Edits to a minibinder against a DUF86 domain-containing protein

Target, a DUF86 domain-containing protein: MIDRERILSRIDHLQQYLRDLSTIVPPTFEAYQGVEKRRACERLLQLAIEAMTDICGILVAGSRLGLPAEALDMFEKLREAAVITPETVTTLRRMRGFRNILVHEYTQVDDQIVYHIASERLGDFEVFIREVLEHLADP

Starting minibinder, 64 residues: QSESRAIQYDYFIDTAETVGEYIKVAAHIEGNLNKLNPKNRKRIGKALEKQFAKVVKKELKEAQ

The two are predicted to dock like this:
Amino acid sequence: MIDRERILSRIDHLQQYLRDLSTIVPPTFEAYQGVEKRRACERLLQLAIEAMTDICGILVAGSRLGLPAEALDMFEKLREAAVITPETVTTLRRMRGFRNILVHEYTQVDDQIVYHIASERLGDFEVFIREVLEHLADP
Amino acid sequence: QSESRAIQYDYFIDTAETVGEYIKVAAHIEGNLNKLNPKNRKRIGKALEKQFAKVVKKELKEAQ
């Protein structure tokens, strides 16, 4: 059984992170390079990506798609069930790899890429949200 | 270190949806190739070629 209310709560949190990013991201990379902007955007992106992976986990659990052995495969399980598109799977895998660098290898973070994602790619999260909401409305 | 950079470049490359976006992405990566080991340099080069072809194909289709 899919925990719809938990998913909707996570979507609400994700949307707030995206609004916060839109508010704080500066119009130029030069203005972005201050420590305050960099840390805030890195943290908000981390939280946004974590919210997406939490939503995926809730969907897999509620759909009985095989939890224990397939933690690394949950995106593919959702694609096979037609919850998300192949394009969204590719995006989610990229985002997960990127989030791991933000959290575990922060001295290796490419500030130009973080700025690009924060300033131009927030729509990728919105695509994910739409695909999840469409699935919840027409399972 | 080279793996961490390559992971970020994989994502960056995938975000390029127009020729203009691709040019900016490619310029950034090419300016930093010395930070990749030879294996990752070759792999990222192939990824750039694949993405260029995809972007060009998309723009030609949209021009119809």

The site on the target comprised a hydrophobic helical surface (M95, G97, F98, I101, I113 and I117), a loop carrying E105, Q108 and D110, and polar neighbours including R94, H116 and R121. The binder met it mainly through its first helix. Residues numbered 90 and above belong to the target in this account, and the rest to the binder. All structures and effects were computed, not measured by experiment. Each mutant was compared with the current lead, initially the starting design.

I7N replaced a first-helix isoleucine that rested on target G97 and I101. Built from the starting design, this mutant was predicted to be much the weaker binder. It could not be placed reliably on the target. Glycine leaves room for a nonpolar partner, which the polar asparagine probably failed to supply.

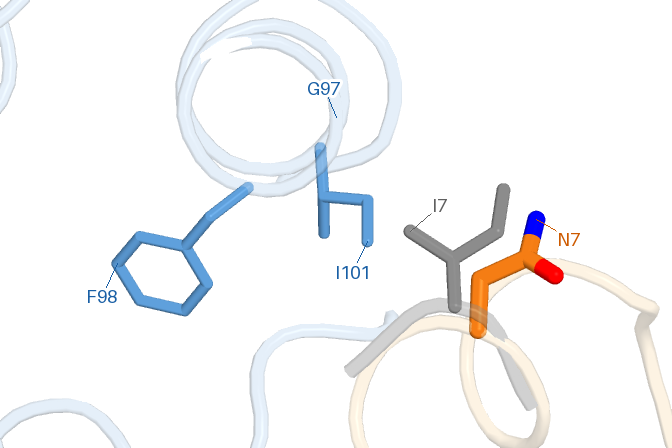
I7N beside target G97, F98 and I101, with the old side chain gray, the new one orange and target residues blue. Each close-up shows one of several predicted models, with close polar atoms joined by dashes; the text follows the consensus of the predictions, so the two can differ.

Y11L changed the first-helix tyrosine lying against target R94, M95, F98 and I117. The model suggested that this mutant might well bind less tightly than the current lead. Leucine reached the same residues, but presumably covered them less fully than the broad aromatic ring.

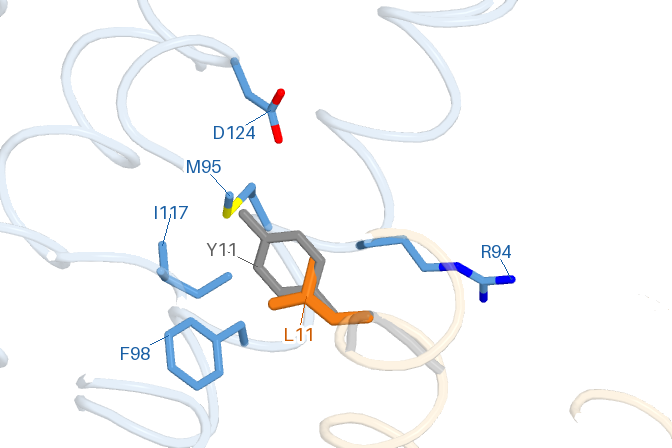
Y11L among target R94, M95, F98 and I117.

Y9R altered another first-helix tyrosine, which contacted target I113. The computed call was far worse. No dependable binding arrangement emerged, perhaps because a flexible, charged side chain was a poor substitute for a ring against isoleucine.

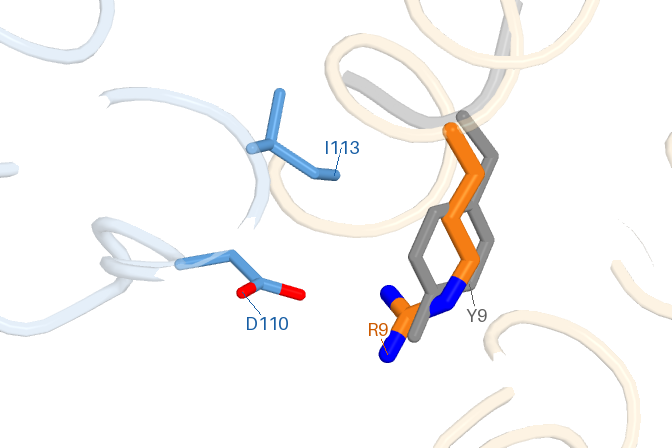
Y9R near target D110 and I113.

F12Y added a hydroxyl to the first-helix ring touching target I113 and H116. In the computational screen, it was predicted to strengthen binding, and the mutant became the current lead. Tyrosine kept both contacts, and binder R5 gained a salt bridge to target D110. A ring with a polar tip may have suited this boundary between nonpolar and polar surface.

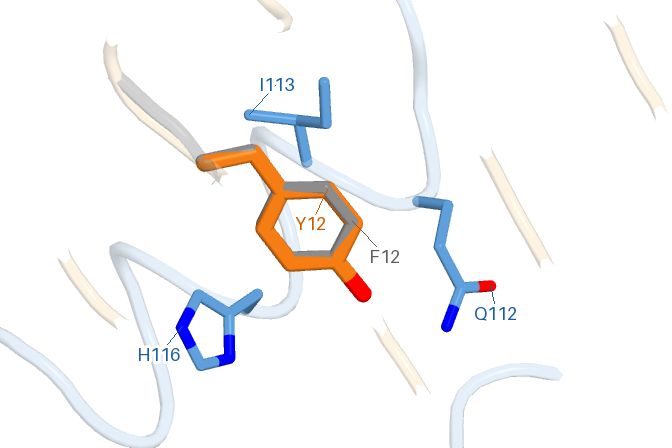
F12Y beside target Q112, I113 and H116.

Q1L, R5L and Y11L together replaced the terminal glutamine on target Q108, the first-helix arginine paired with D110, and the tyrosine over the F98 patch. This mutant was modelled as a weaker binder than the current lead. L1 and L11 kept their predecessors' partners, whereas L5 lost the salt bridge and only grazed Q108. Y11L, already unfavourable alone, could have accounted for the decline.

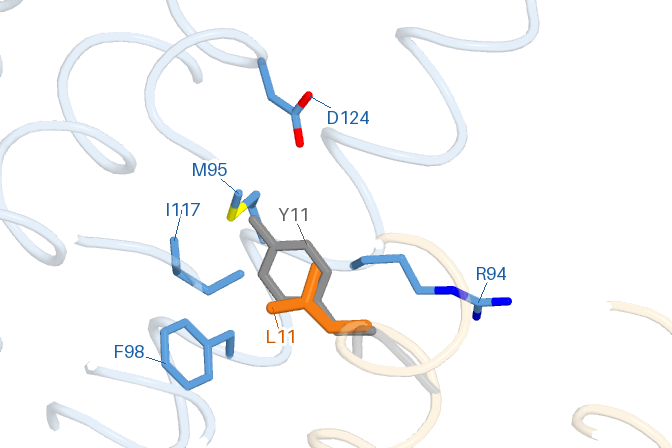
Y11L of the triple mutant, with target R94, M95, F98 and I117.

R5Y, I7G and Y12H changed the residues contacting target D110, the G97 and I101 pair, and the I113 and H116 pair, respectively. By prediction, the mutant might well bind far less tightly than the current lead. Its position on the target was uncertain. Glycine removes a side chain and tends to destabilize helices, a plausible cause, although the edits were not separated.

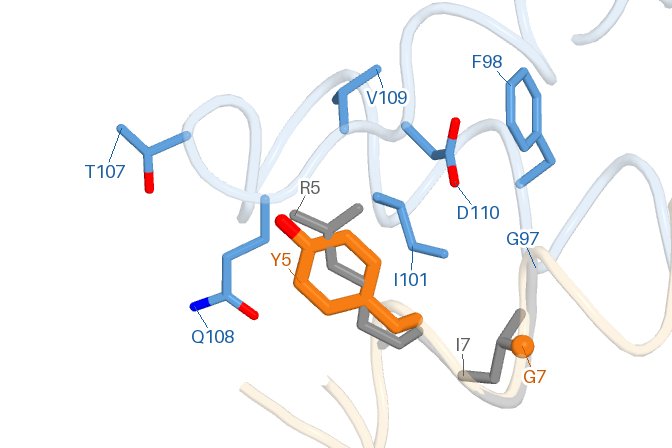
R5Y and I7G near target G97, I101, Q108 and D110.

S4L replaced a serine early in the first helix that hydrogen-bonded to target E105 and touched Q108. The predicted verdict was far worse. Leucine contacted I101, E105 and Q108 without the hydrogen bond, and binder R5 lost its salt bridge. Nonpolar bulk beside the E105 carboxylate was probably costly.

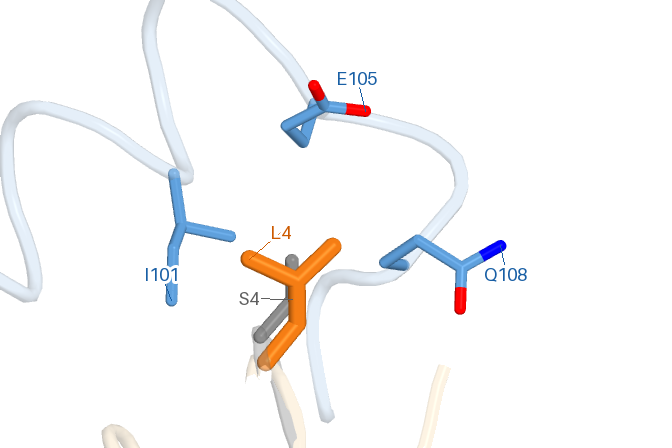
S4L beside target I101, E105 and Q108.

Y12K put lysine in place of the ring on target I113 and H116. The screen predicted a large weakening of binding. No credible complex was obtained, suggesting that a charged chain could not stand in for aromatic packing here.

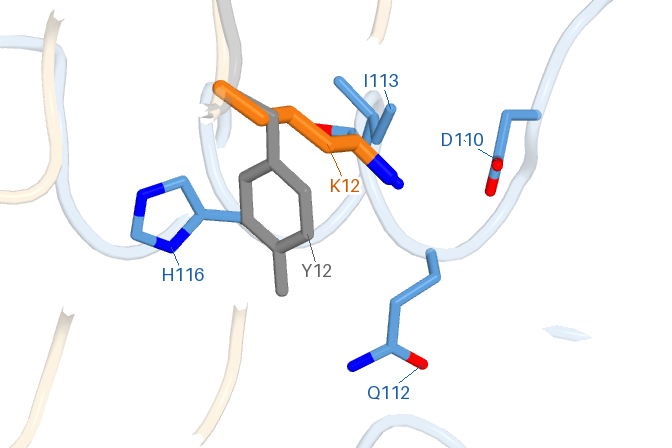
Y12K laid onto the earlier design's pose, near target D110, Q112, I113 and H116.

E17V changed a glutamate in the loop after the first helix that formed a salt bridge with target R121. Against the current lead, the mutant was computed to be a far weaker binder. Valine scarcely reached R121, and the bridge from binder R5 also disappeared. Charge pairing at this end of the helix likely helped hold it in place.

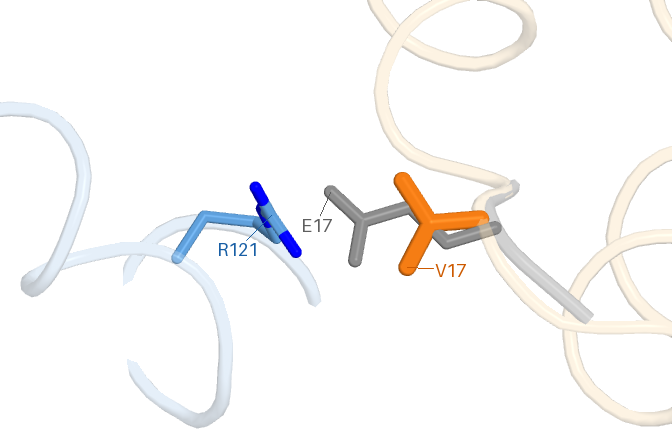
E17V next to target R121.

S4Y exchanged the serine at target E105 and Q108 for tyrosine. Taken alone, this edit was expected to loosen binding. Tyrosine touched I101, E105 and Q108 and kept a hydrogen bond to E105, while binder R5 lost its bridge. The position seemed to disfavour bulk, with the retained bond perhaps explaining why tyrosine cost less than leucine.

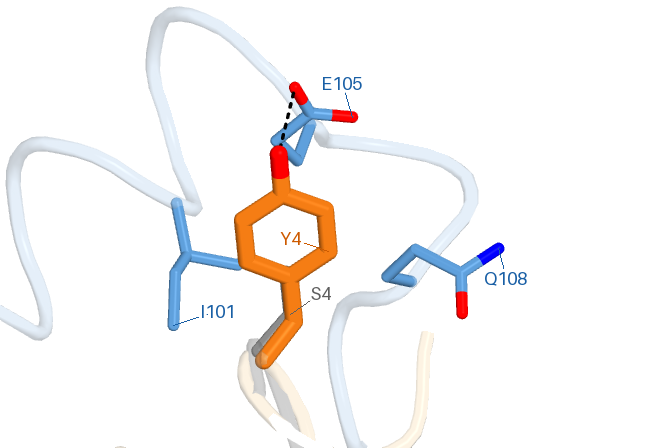
S4Y beside target I101, E105 and Q108.

Q8L, Y12N and D14Y were combined in the first helix. Q8 had lain against target F98, I101 and V109 while hydrogen-bonding to the backbone of Q108 and D110, Y12 had covered I113 and H116, and D14 had paired with R94. The computed call was far worse. The mutant found no reliable placement, possibly because it gave up hydrogen bonding, a ring at position 12 and a charge pair all at once.

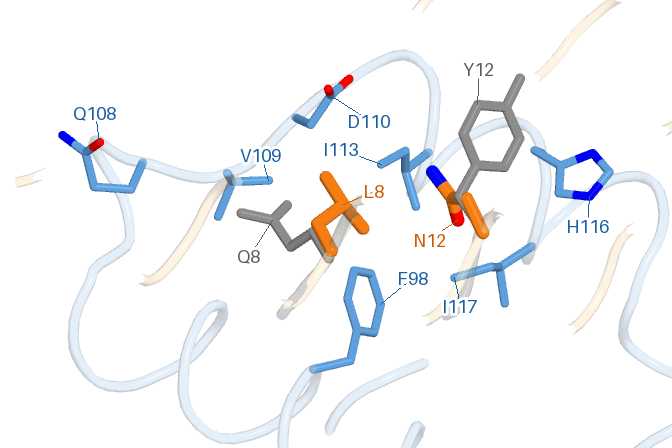
Q8L and Y12N laid onto the earlier design's pose, with target F98, Q108, D110, I113 and H116.

Q1S, D10E and Y12L altered the glutamine on target Q108, the first-helix aspartate against R94, and the ring on I113 and H116. In the screen, the combination was predicted to weaken binding. S1 hydrogen-bonded to E105 and, through its backbone, to Q108, while L12 touched Q112, I113 and H116. E10 made no lasting contact, and packing shifted at binder S4, Q8, D14 and T15. Losing the ring or the D10 contact may have outweighed the new bonds.

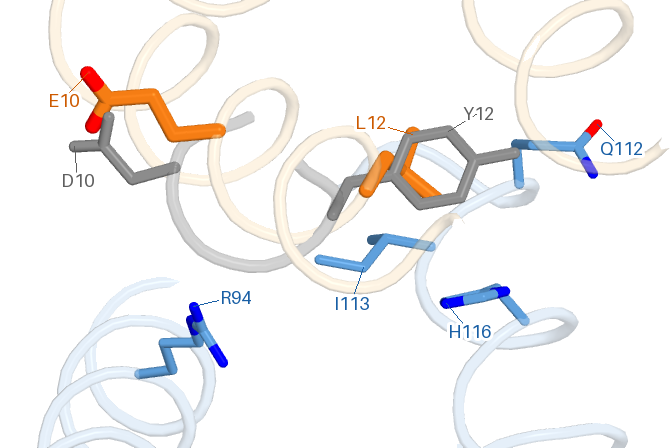
Y12L and D10E with target R94, Q112, I113 and H116.

Y11M, Y12V and E17R replaced the rings over target F98 and I113 and the glutamate paired with R121. The resulting mutant was predicted to be by far the weaker binder. M11 and V12 kept the old partners, and R121 gained bonds from the M11 backbone and binder D14, but R17 had no steady partner and R5 lost its bridge. Smaller side chains and a positive charge near R121 could both have contributed.

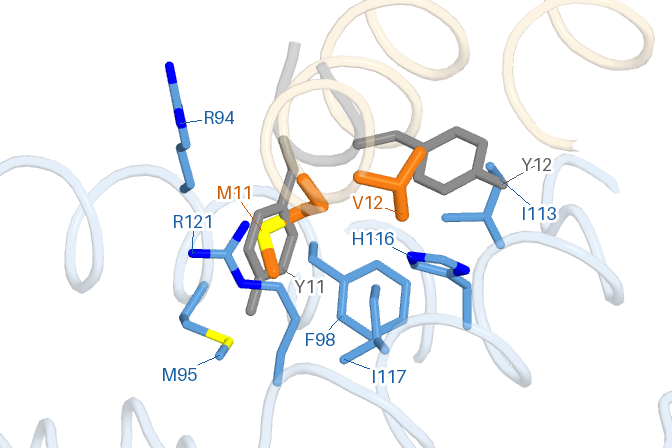
Y11M and Y12V among target R94, F98, I113, H116 and R121.

D14Q neutralized the aspartate that formed a salt bridge with target R94. On the model's estimate, this mutant might well bind less tightly than the current lead. Glutamine rested against R94 without the charge pair, and binder R5 lost its bridge. The longer, neutral side chain may have fitted this spot less well.

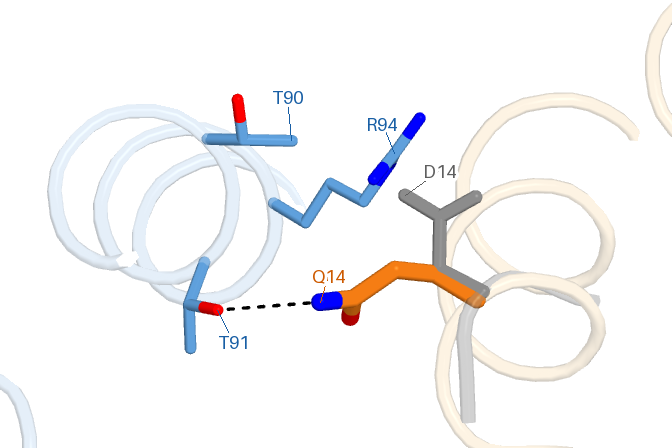
D14Q near target T90, T91 and R94.

R5Y replaced the arginine paired with target D110. The computed call was far better, and this mutant, which also carried F12Y, became the current lead. Tyrosine lay against target Q108, and binder S4 moved its hydrogen bond from E105 to Q108. A ring on the loop was apparently worth more than a salt bridge that many other edits had disrupted, and it offered a broad face that leucine had lacked. The earlier triple mutant containing R5Y had therefore probably suffered from I7G, Y12H or both.

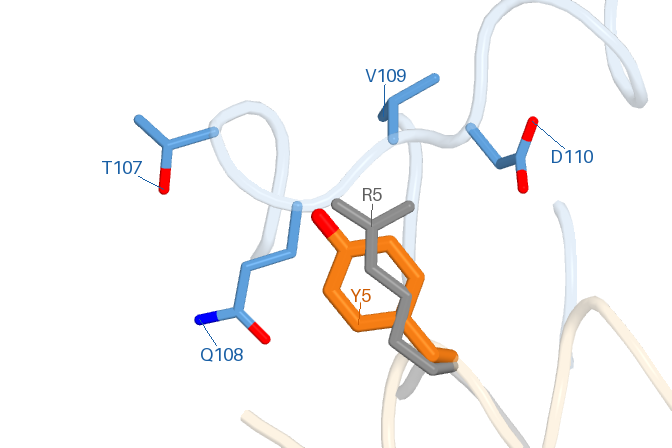
R5Y beside target T107, Q108, V109 and D110.

T15I changed a threonine late in the first helix that touched target H116 and R121, hydrogen-bonding to the former and, through its backbone, to the latter. The screen predicted weaker binding. Isoleucine kept the R121 interactions but lost H116. The missing hydroxyl likely mattered more than the contacts gained between binder Q8 and target F98 and between binder K24 and target E120.

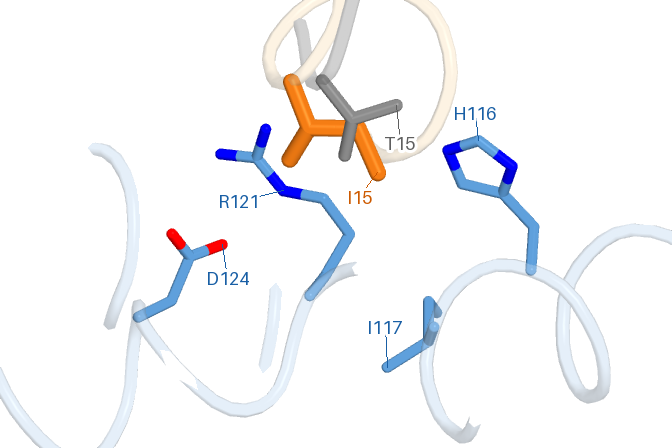
T15I near target H116, I117 and R121.

I7A shortened the isoleucine on target G97 and I101. Built from the current lead, the mutant was modelled as much the weaker binder. Alanine only brushed I101, although binder S4 regained its bond to E105 and Q8 contacted F98. Because alanine favours helices, the loss pointed to missing nonpolar volume, consistent with the asparagine and glycine mutants.

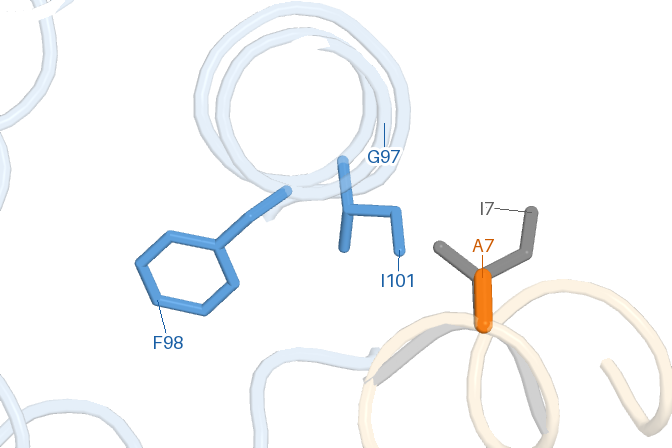
I7A beside target G97, F98 and I101.

Q1S, D14S and F52E changed the glutamine on target Q108, the aspartate paired with R94, and a third-helix phenylalanine with no persistent target contact. By prediction, this mutant might well bind more tightly, and it became the current lead. S1 hydrogen-bonded to Q108 through its backbone, S14 rested on R94, and E52 still had no steady partner on the target. Binder Q8 gained packing on F98, while S4 lost its bond to Q108, and D10 and T15 lost packing on R94 and H116, respectively. These contacts did not clearly explain the gain, and no single edit could be credited.

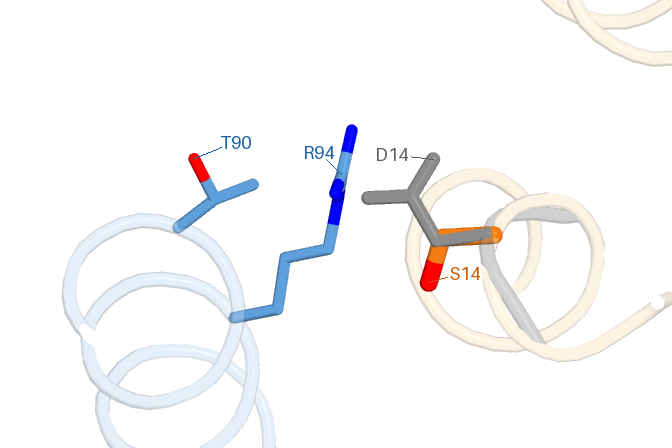
D14S near target T90 and R94.

That mutant was the best design overall, carrying Q1S, R5Y, F12Y, D14S and F52E. It was predicted to bind far better than the start, with a confidently modelled interface.

Final sequence: SSESYAIQYDYYISTAETVGEYIKVAAHIEGNLNKLNPKNRKRIGKALEKQEAKVVKKELKEAQ

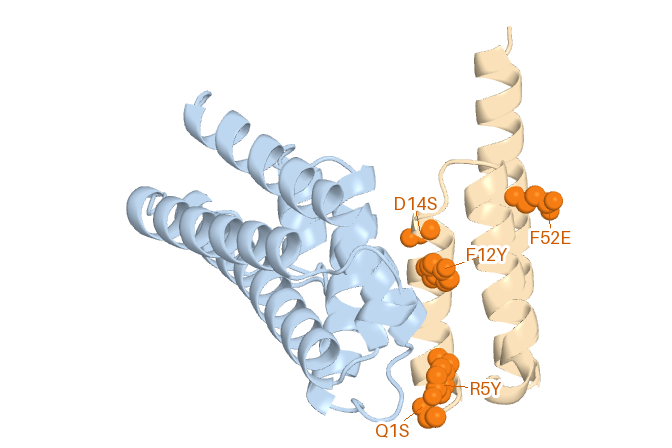
The whole final complex, with the target pale blue, the binder pale orange and side chains that differ from the start as orange spheres.

Overall, the predictions favoured a binder helix presenting large nonpolar and aromatic side chains: isoleucine at position 7 over target G97 and I101, and tyrosines at 5 on Q108, at 9 on I113, at 11 on the M95, F98 and I117 patch, and at 12 on I113 and H116. Around these they favoured a small hydrogen-bonding residue at 4 for target E105, threonine at 15 for H116, and an acid at 17 for R121. Binder Q8, bonded to the target loop's backbone, and D10, paired with R94, were retained but never tested alone, and position 14 accepted serine alongside other edits. The predictions argued against shrinking position 7 or making it polar, positive charge at 9 or 12, losing the ring at 11, bulk at 4, glutamine at 14, and nonpolar replacements at 15 or 17.